# Designing a minibinder for a LytTR-type domain protein

The target is an HTH LytTR-type domain-containing protein from Bacillota.

Target sequence: MKIKLDISSERYDEIKSLLEERGIEIDDSADLVLSTSTPFIQHLTVREKDTNARAVLPVTDIICIESFGHTVEIQTQESIYLATDRLYRLVGSLDPTSFLRISNSVVIATNQIKQIKPTLSSKFILTLTNGKRVDVTRSYYHIFKDHFHI

Starting minibinder: NEEEQEAIDDLLEEISLRGPEFFDETSDEELIRIFENFSDDDLFHLSRMIVGPEMLNAFRRLAERGSENARIVYEFYRHGYRGNAPYYARRARQ

Co-folded model of the target and the binder:
């Protein structure tokens, strides 16, 4: 049996050896692929903006993430939190089918959009489930349009 | 080292926040020099930042000028690789 082993380099040699020991051939051209089940985080450690209290936030609570200079704010239905990492790195750990970048500084959860309003200038205005309005800027217009098939 | 990585992380953050503007304001020669010291994980994050044809064409152009790291970013973007940047970079360099 041949498989393509598509896992992190830290574990590649270990897992390859275990599979080969069991008679499984590792072949990068194989049509069966073994990979990790999910590369995306399910929770993140944050701080509540008003109290600076630490919290563990499930990613399913996130409505949007916005960068303000060196501060990254995460909005939920109930509170605003501060992320402990840079926006680009946080976005890289989130499922791109669930979280979409809509401007250089704003990422939204795609299931938290209440209303999409197109404009004449190749932009969208979004109303999120918490009432927040955010803009899909011109650079992100086509990515957003393609994602929602609109 | 940690100081070099922090500087690279600052650059990645700047590129992310400025998007296409960073590429418009930075020469190809400088872009190649900037990306030369990026690790495969840095290149993976960079590939996730590509917005629109202007940025994508910039990486294609840098690759045509001989930048191996720009070629790797372009390959990451084209194939949509999700999680094992060092493995995919090693394959692409072969």
């Amino acid at each position: 049996m041949k498989i393509k082993l598509d896992i992190s380099s830290e574990r590649y040699d270990e897992i390859k050896s275990l599979l080969e020991e069991r008679g499984i051939e590792i072949d990068d051209s194989a049509d069966l692929v073994l990979s990790t089940s999910t590369p995306f985080i399910q929770h993140l450690t944050v701080r509540e903006k008003d109290t600076n209290a630490r919290a563990v936030l499930p990613v399913t609570d996130i409505i949007c993430i916005e960068s303000f200079g060196h501060t990254v704010e995460i909005q939920t239905q109930e509170s605003i939190y501060l992320a402990t990492d840079r926006l680009y790195r946080l976005v890289g750990s989130l499922d791109p089918t669930s979280f979409l970048r809509i401007s250089n500084s704003v990422v939204i959860a795609t299931n938290q959009i209440k209303q999409i309003k197109p404009t004449l200038s190749s932009k969208f205005i979004l109303t999120l489930t918490n009432g927040k309005r955010v803009d899909v800027t011109r650079s992100y217009y086509h990515i957003f349009k393609d994602h929602f098939h609109i | 080292n940690e100081e070099e990585q922090e500087a690279i992380d600052d650059l990645l953050e700047e590129i992310s926040l400025r998007g296409p503007e960073f590429f418009d304001e930075t020469s190809d020669e400088e872009l190649i020099r900037i990306f030369e010291n990026f690790s495969d994980d840095d290149l993976f994050h960079l590939s996730r930042m590509i917005v629109g044809p202007e940025m994508l064409n910039a990486f294609r152009r840098l690759a045509e000028r001989g930048s191996e790291n720009a070629r790797i970013v372009y390959e990451f973007y084209r194939h949509g690789y999700r999680g094992n940047a060092p493995y995919y970079a090693r394959r692409a360099r072969q």

All structures and changes in binding described here were predicted, not measured.

## The middle of the binder: helix 4 and the loop after it

Val51Thr/Arg90Lys left the binder much weaker in the prediction. Binder Val51 had rested against target Ser139, Tyr140 and Ile143, while Arg90 only grazed target Ser9. Threonine brings a hydroxyl to a largely hydrophobic patch, which may be costly, but the variant had no reliable pose in which to check this.

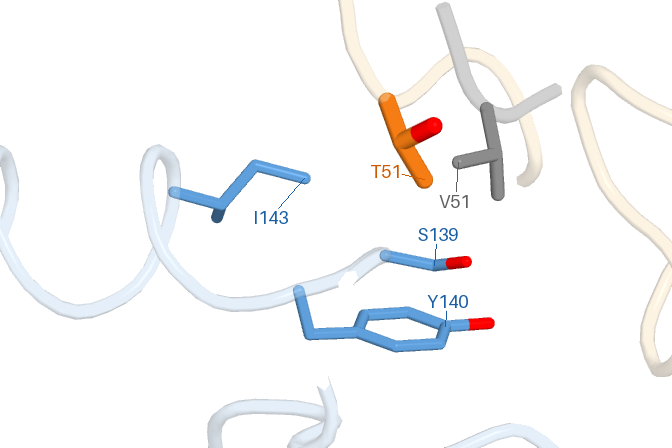
Val51Thr beside target Ser139, Tyr140 and Ile143, with the old side chain in gray, the new one in orange and target residues in blue. In every panel, a dashed line is a polar contact in that particular model; the text follows the consensus of the predictions, so the two can differ.

With the starting design as the baseline, Leu12Met/Arg48Trp sharply lowered predicted affinity. Binder Leu12 had leaned on target Tyr88, and Arg48 had brushed target Val91 and Gly92. No convincing pose emerged, so either the more flexible methionine or the bulky tryptophan could have been responsible.

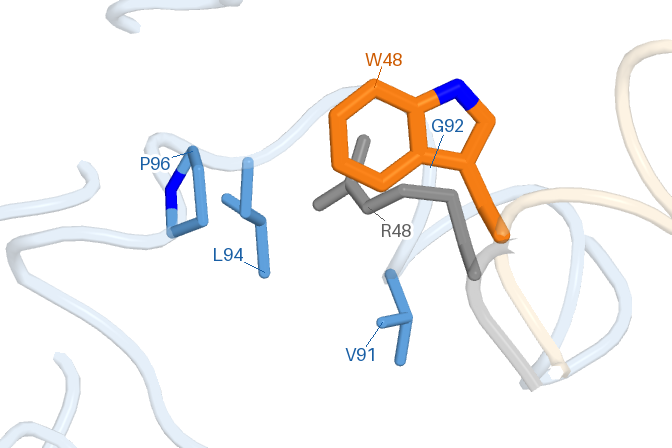
Arg48Trp with target Val91, Gly92, Leu94 and Pro96.

Variant Met49Asp/Asn84Ala behaved as a badly compromised binder in the model. Binder Met49 had also packed against target Tyr88, and Asn84 had hydrogen-bonded to the backbone of target Ile7. Alanine cannot make that side-chain bond, and a short, charged aspartate is probably a poor partner for an aromatic ring. Again, the pose was uncertain.

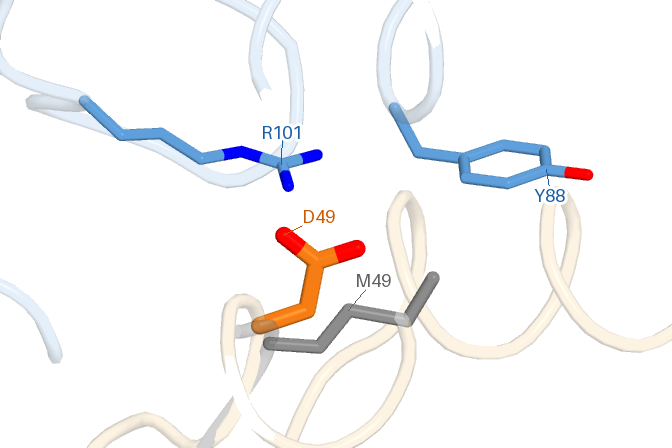
Met49Asp near target Tyr88 and Arg101, with the variant laid onto the earlier design's pose.

What Asp41Leu/Val51Ala did, basically, was boost predicted binding. Binder position 41 had no steady target contact before or after. Ala51 kept the contact with target Tyr140 but gave up Ser139 and Ile143. Elsewhere, binder Arg48 gained hydrogen bonds to the backbone of target Val91 and Leu94, and binder Asp9 gained one to target Tyr88, while binder Tyr88 lost its bond to target Asp6.

The smaller alanine may have let helix 4 settle more snugly, though its effect cannot be separated from that of Leu41. Both replacements were carried forward in what was now the best design so far.

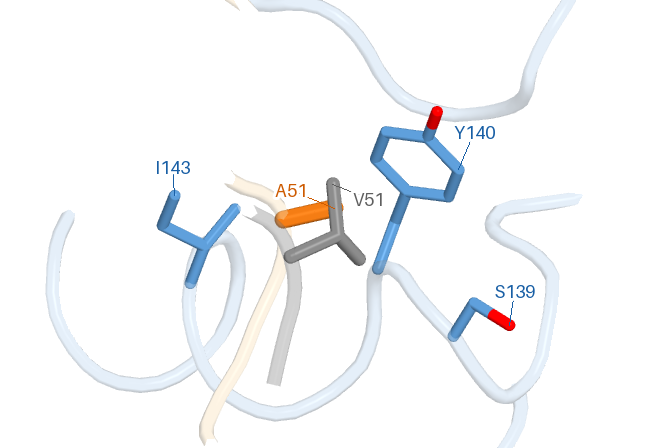
Val51Ala with target Ser139, Tyr140 and Ile143.

## Helix 1 and the loop facing target Asn104

The predicted effect of Leu12Met/Gly19His on binding was strongly detrimental. Binder Met12 packed against target Tyr88 as leucine had. Where Gly19 had only skimmed target Asn104, His19 hydrogen-bonded to it and to target Tyr140, and binder Asp9 gained packing against target Arg86.

However, binder Arg18 lost its backbone bond to target Asn104, and Pro20 lost contact with target Ser139. The histidine may have won its bonds by displacing its neighbors. Leu12Met, present for a second time in a weaker variant, was also a suspect.

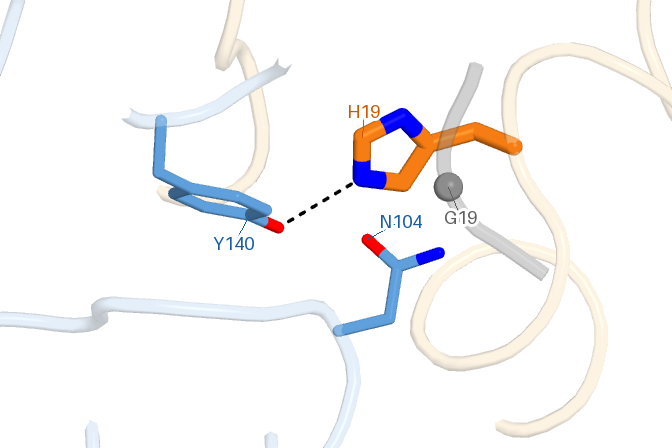
Gly19His with target Asn104 and Tyr140.

## Binder position 48 and the C-terminal helix

Arg48Lys/Arg82Lys/Asn84Pro left the binder far weaker in the model. Binder Arg48 had been hydrogen-bonding to the backbone of target Val91, Gly92 and Leu94 and lying against Pro96, whereas lysine merely grazed Pro96. Lys82 kept a contact with target Phe40 but lost Pro96. Pro84 traded asparagine's bonds to target Asp6 and Ile7 for packing against Pro39.

Lysine preserves the charge but lacks arginine's broad guanidinium group, which can reach several backbone carbonyls at once. That is a plausible cause, although the other replacements lost contacts too.

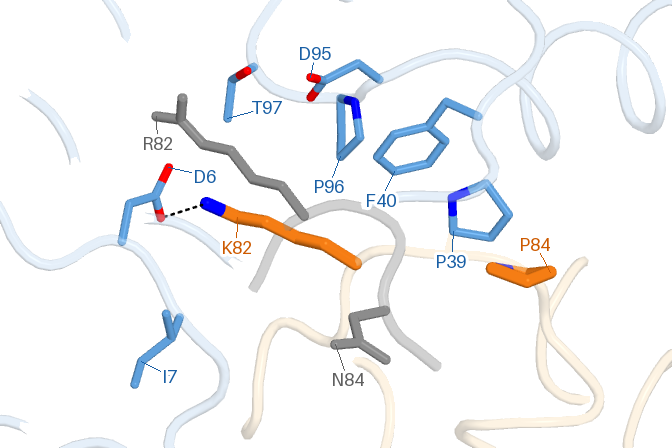
Arg82Lys and Asn84Pro with target Asp6, Ile7, Pro39, Phe40 and Pro96.

Relative to the best design so far, Leu12Phe/Arg48Gln/Ala51Val greatly lowered predicted affinity, and the variant had no dependable pose. It enlarged the binder side chains facing target Tyr88 and Tyr140 and shortened the one bonded to the backbone around target Gly92. Any of these changes might have upset the fit.

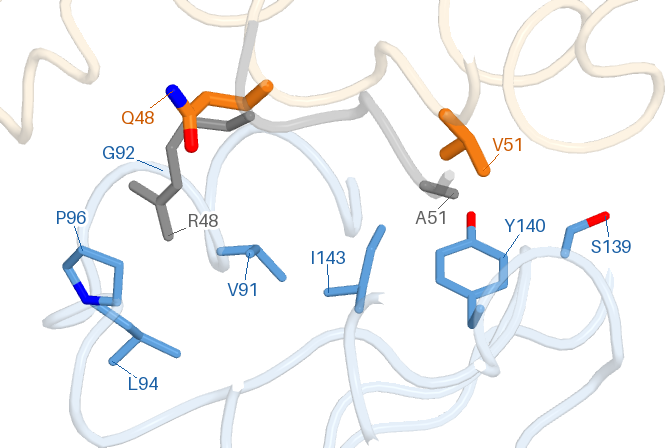
Arg48Gln and Ala51Val with target Val91, Gly92, Leu94, Pro96 and Tyr140.

Variant Tyr87Asn/Arg90Thr behaved, in the prediction, about like the best design so far and was not adopted. Binder Tyr87 had packed against target Asp6, and Asn87 touched Ser8 instead. Thr90 lost the contact arginine had made with target Tyr12. These contacts near the target's N-terminus appeared to contribute little.

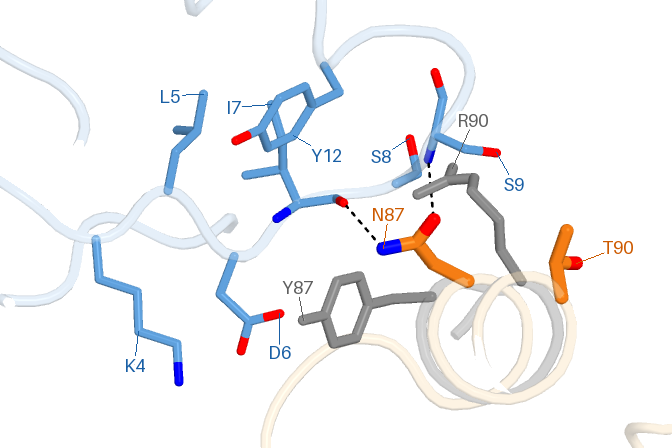
Tyr87Asn and Arg90Thr with target Asp6, Ser8 and Tyr12.

## Aromatic positions in helix 4 and the C-terminal helix

What Phe44Tyr/Tyr88Phe did was strengthen predicted binding. Binder Phe44 had hardly reached target Gly92, but Tyr44 packed against it and hydrogen-bonded to its backbone. Glycine has no side chain to shield the backbone, so it can suit a ring tipped with a hydroxyl.

Binder Phe88 lost the faint contact tyrosine had made with target Asp6. The pose also shifted, bringing binder Pro53 against target His142. Tyr44 is the likelier source of the gain, though it was not tried alone, and both replacements were kept.

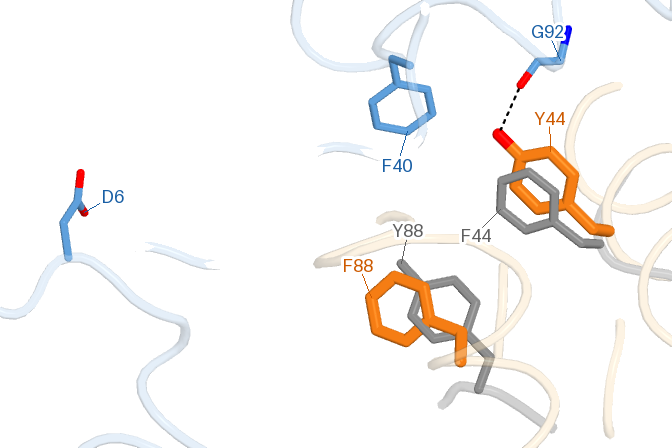
Phe44Tyr and Tyr88Phe with target Asp6, Phe40 and Gly92.

The modelled effect of His45Leu/Tyr87Phe on binding was severely detrimental. Binder Leu45 still packed against target Tyr88. Tyr87 had no steady contact by this stage, but in a shifted pose Phe87 lay against target Ile15, Leu34 and Thr36. Binder Phe88 and Arg90 formed backbone bonds with target Ser35 and Val33, respectively, and Arg90 made a salt bridge to target Asp6. These added contacts do not explain the decline, and they warn against judging a design by how much it touches.

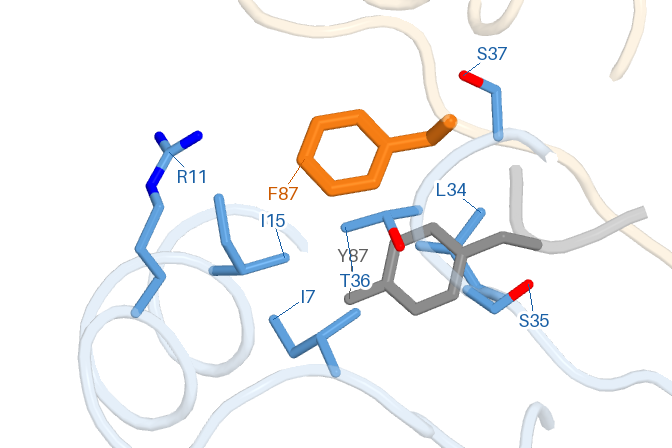
Tyr87Phe with target Ile15, Leu34 and Thr36, with the old binder laid onto the new pose.

## The surfaces around target Pro96 and Arg86

Leu17Glu/Arg48Gln/Asn84His left the binder with much weaker predicted binding. Binder Glu17 made a backbone bond to target Asn104, which leucine had only brushed, and His84 bonded to target Thr36 where asparagine no longer had a steady partner. But Gln48 lost arginine's bonds to the backbone of target Val91 and Leu94 and scarcely reached Pro96. The pose moved, and binder Pro53 left target His142. As with lysine, the new contacts apparently could not make up for the missing arginine.

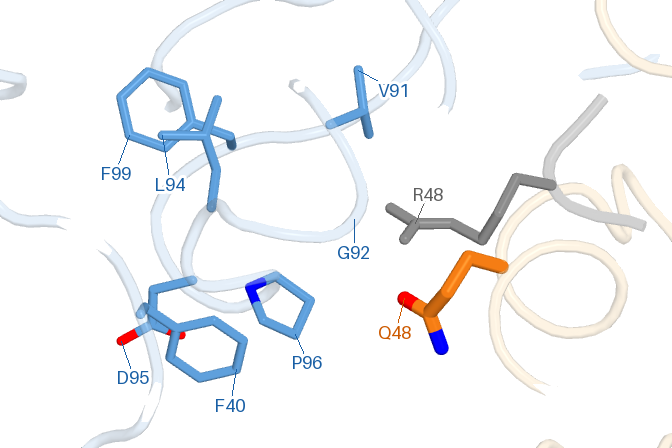
Arg48Gln with target Val91, Gly92, Leu94 and Pro96.

Against the best design so far, Leu12Ile/Glu13Leu/Gly52Phe steeply lowered computed affinity, and no trustworthy pose was found. Binder Glu13 had formed a salt bridge with target Arg86, which leucine cannot do, and had joined Leu12 against target Tyr88. Isoleucine changed the shape of that packing, while phenylalanine put a large ring where Gly52 had just touched target Ser139 and Ile143. Lost charge pairing and crowding are both plausible causes.

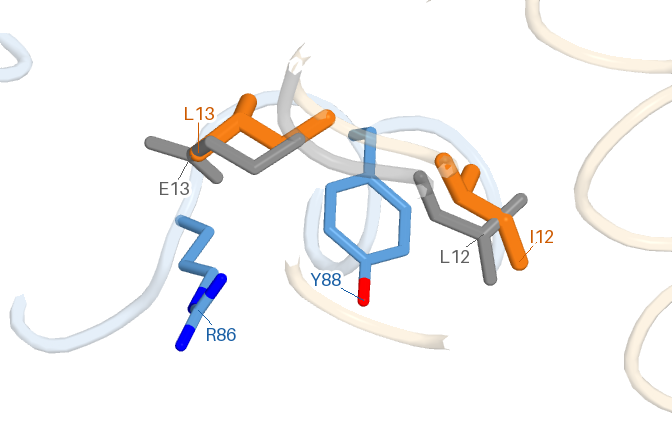
Glu13Leu and Leu12Ile near target Arg86 and Tyr88, with the variant laid onto the earlier design's pose.

Variant Tyr81Phe/Arg82Leu was predicted to be roughly equivalent to the best design so far and was not carried forward. Binder Tyr81 had rested on target Pro96, and Arg82 had grazed target Ser9. The pose shifted and neither new residue held a steady contact, suggesting that those interactions were dispensable.

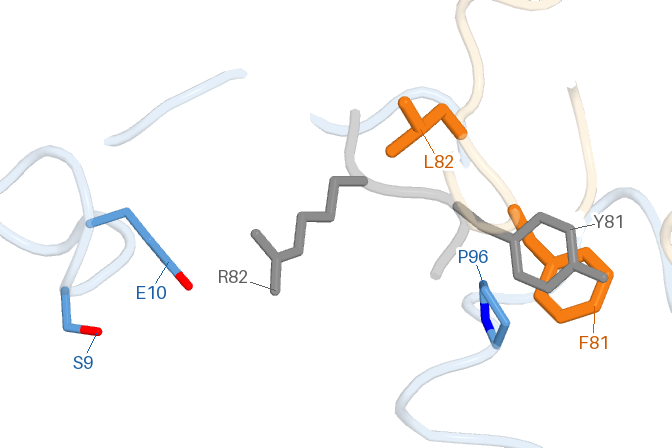
Tyr81Phe and Arg82Leu with target Ser9, Glu10 and Pro96.

## The loop after helix 1, and helix 4

What Gly19Ser/Phe76Ala/Pro86Glu did, in the model, was improve binding. Binder Ser19 turned glycine's glancing contact with target Asn104 into a hydrogen bond through its own backbone. Positions 76 and 86 had no steady target contact before or after. In a shifted pose, binder Arg82 gained a salt bridge to target Asp95, while Pro53 lost target His142.

Serine may steady the loop without the bulk of histidine, and removing a proline may help the C-terminal helix, but neither idea was tested separately. All three replacements were kept.

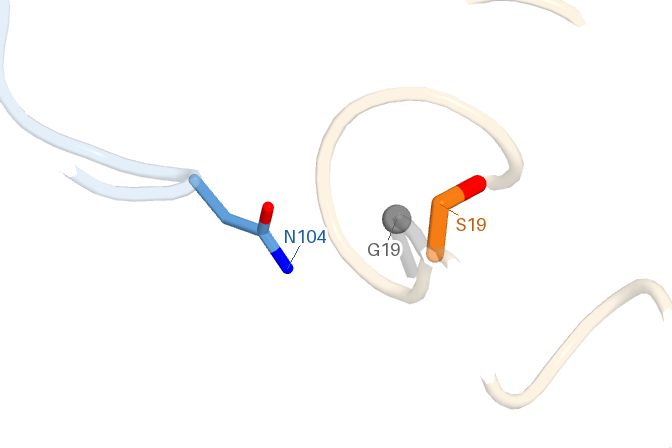
Gly19Ser with target Asn104.

The effect of Arg48Ala/Met49Ile on predicted binding was strongly unfavorable. Binder Ala48 lost all of arginine's bonds and packing around target Val91, Gly92, Leu94 and Pro96. Ile49 still met target Tyr88, and binder Ser16 gained a backbone bond to target Arg101. The contacts point mainly to the missing arginine, though isoleucine may also have fitted less well than methionine.

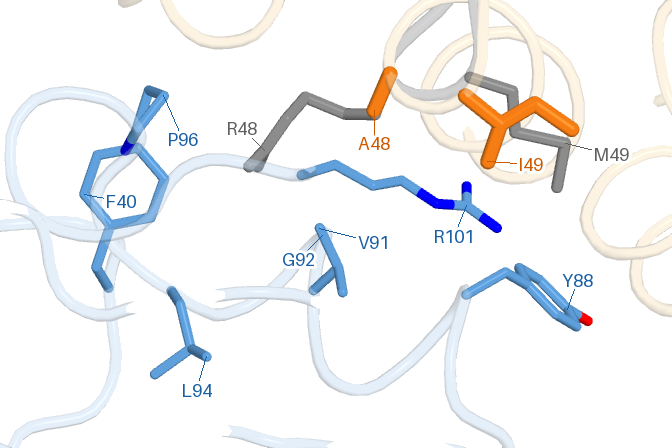
Arg48Ala and Met49Ile with target Tyr88, Val91, Gly92, Leu94 and Pro96.

## What this target wants from a binder

The best design overall combined Gly19Ser/Asp41Leu/Phe44Tyr/Val51Ala/Phe76Ala/Pro86Glu/Tyr88Phe. It was predicted to bind far better than the starting design, with a confidently modelled interface.

Final minibinder: NEEEQEAIDDLLEEISLRSPEFFDETSDEELIRIFENFSDLDLYHLSRMIAGPEMLNAFRRLAERGSENARIVYEAYRHGYRGNAEYFARRARQ

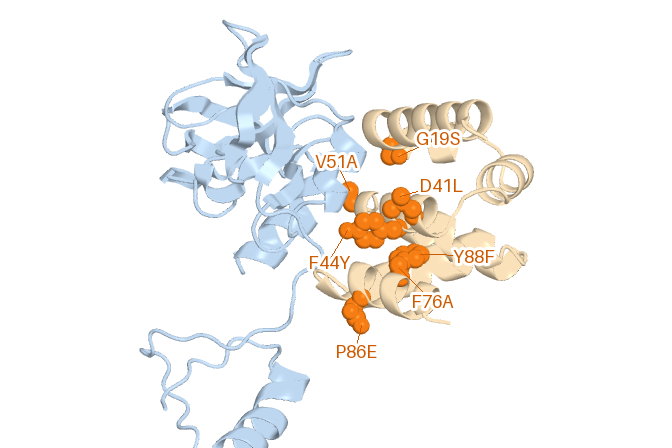
The whole final complex, with the target in pale blue, the binder in pale orange and side chains that differ from the start as orange spheres.

The predictions favor an interface carried by binder helices 1 and 4. Helix 1 offers acidic side chains: Glu6, Asp10 and Glu13 pair with target Arg86, and Asp9 with target Arg89. Binder Ser16 hydrogen-bonds to target Arg101, and the backbone of Leu17 and Ser19 to target Asn104. Binder Leu12, Glu13, His45 and Met49 pack around target Tyr88.

On helix 4, the predictions favor arginine at 48 and tyrosine at 44 to bond with the target backbone around Gly92. Just beyond, they favor a small alanine at 51 against target Tyr140. The binder's C-terminal contacts seem more adaptable, since paired replacements at 81 and 82, and at 87 and 90, made little difference.

The predictions argue against replacing binder Arg48, Leu12 or Met49, removing the charge at 13, or adding bulk at 19, 51 or 52. Variants that replaced Asn84 or His45 also fared poorly, though Asn84 has no steady contact in the final model. Every variant combined several replacements, so these preferences remain inferences.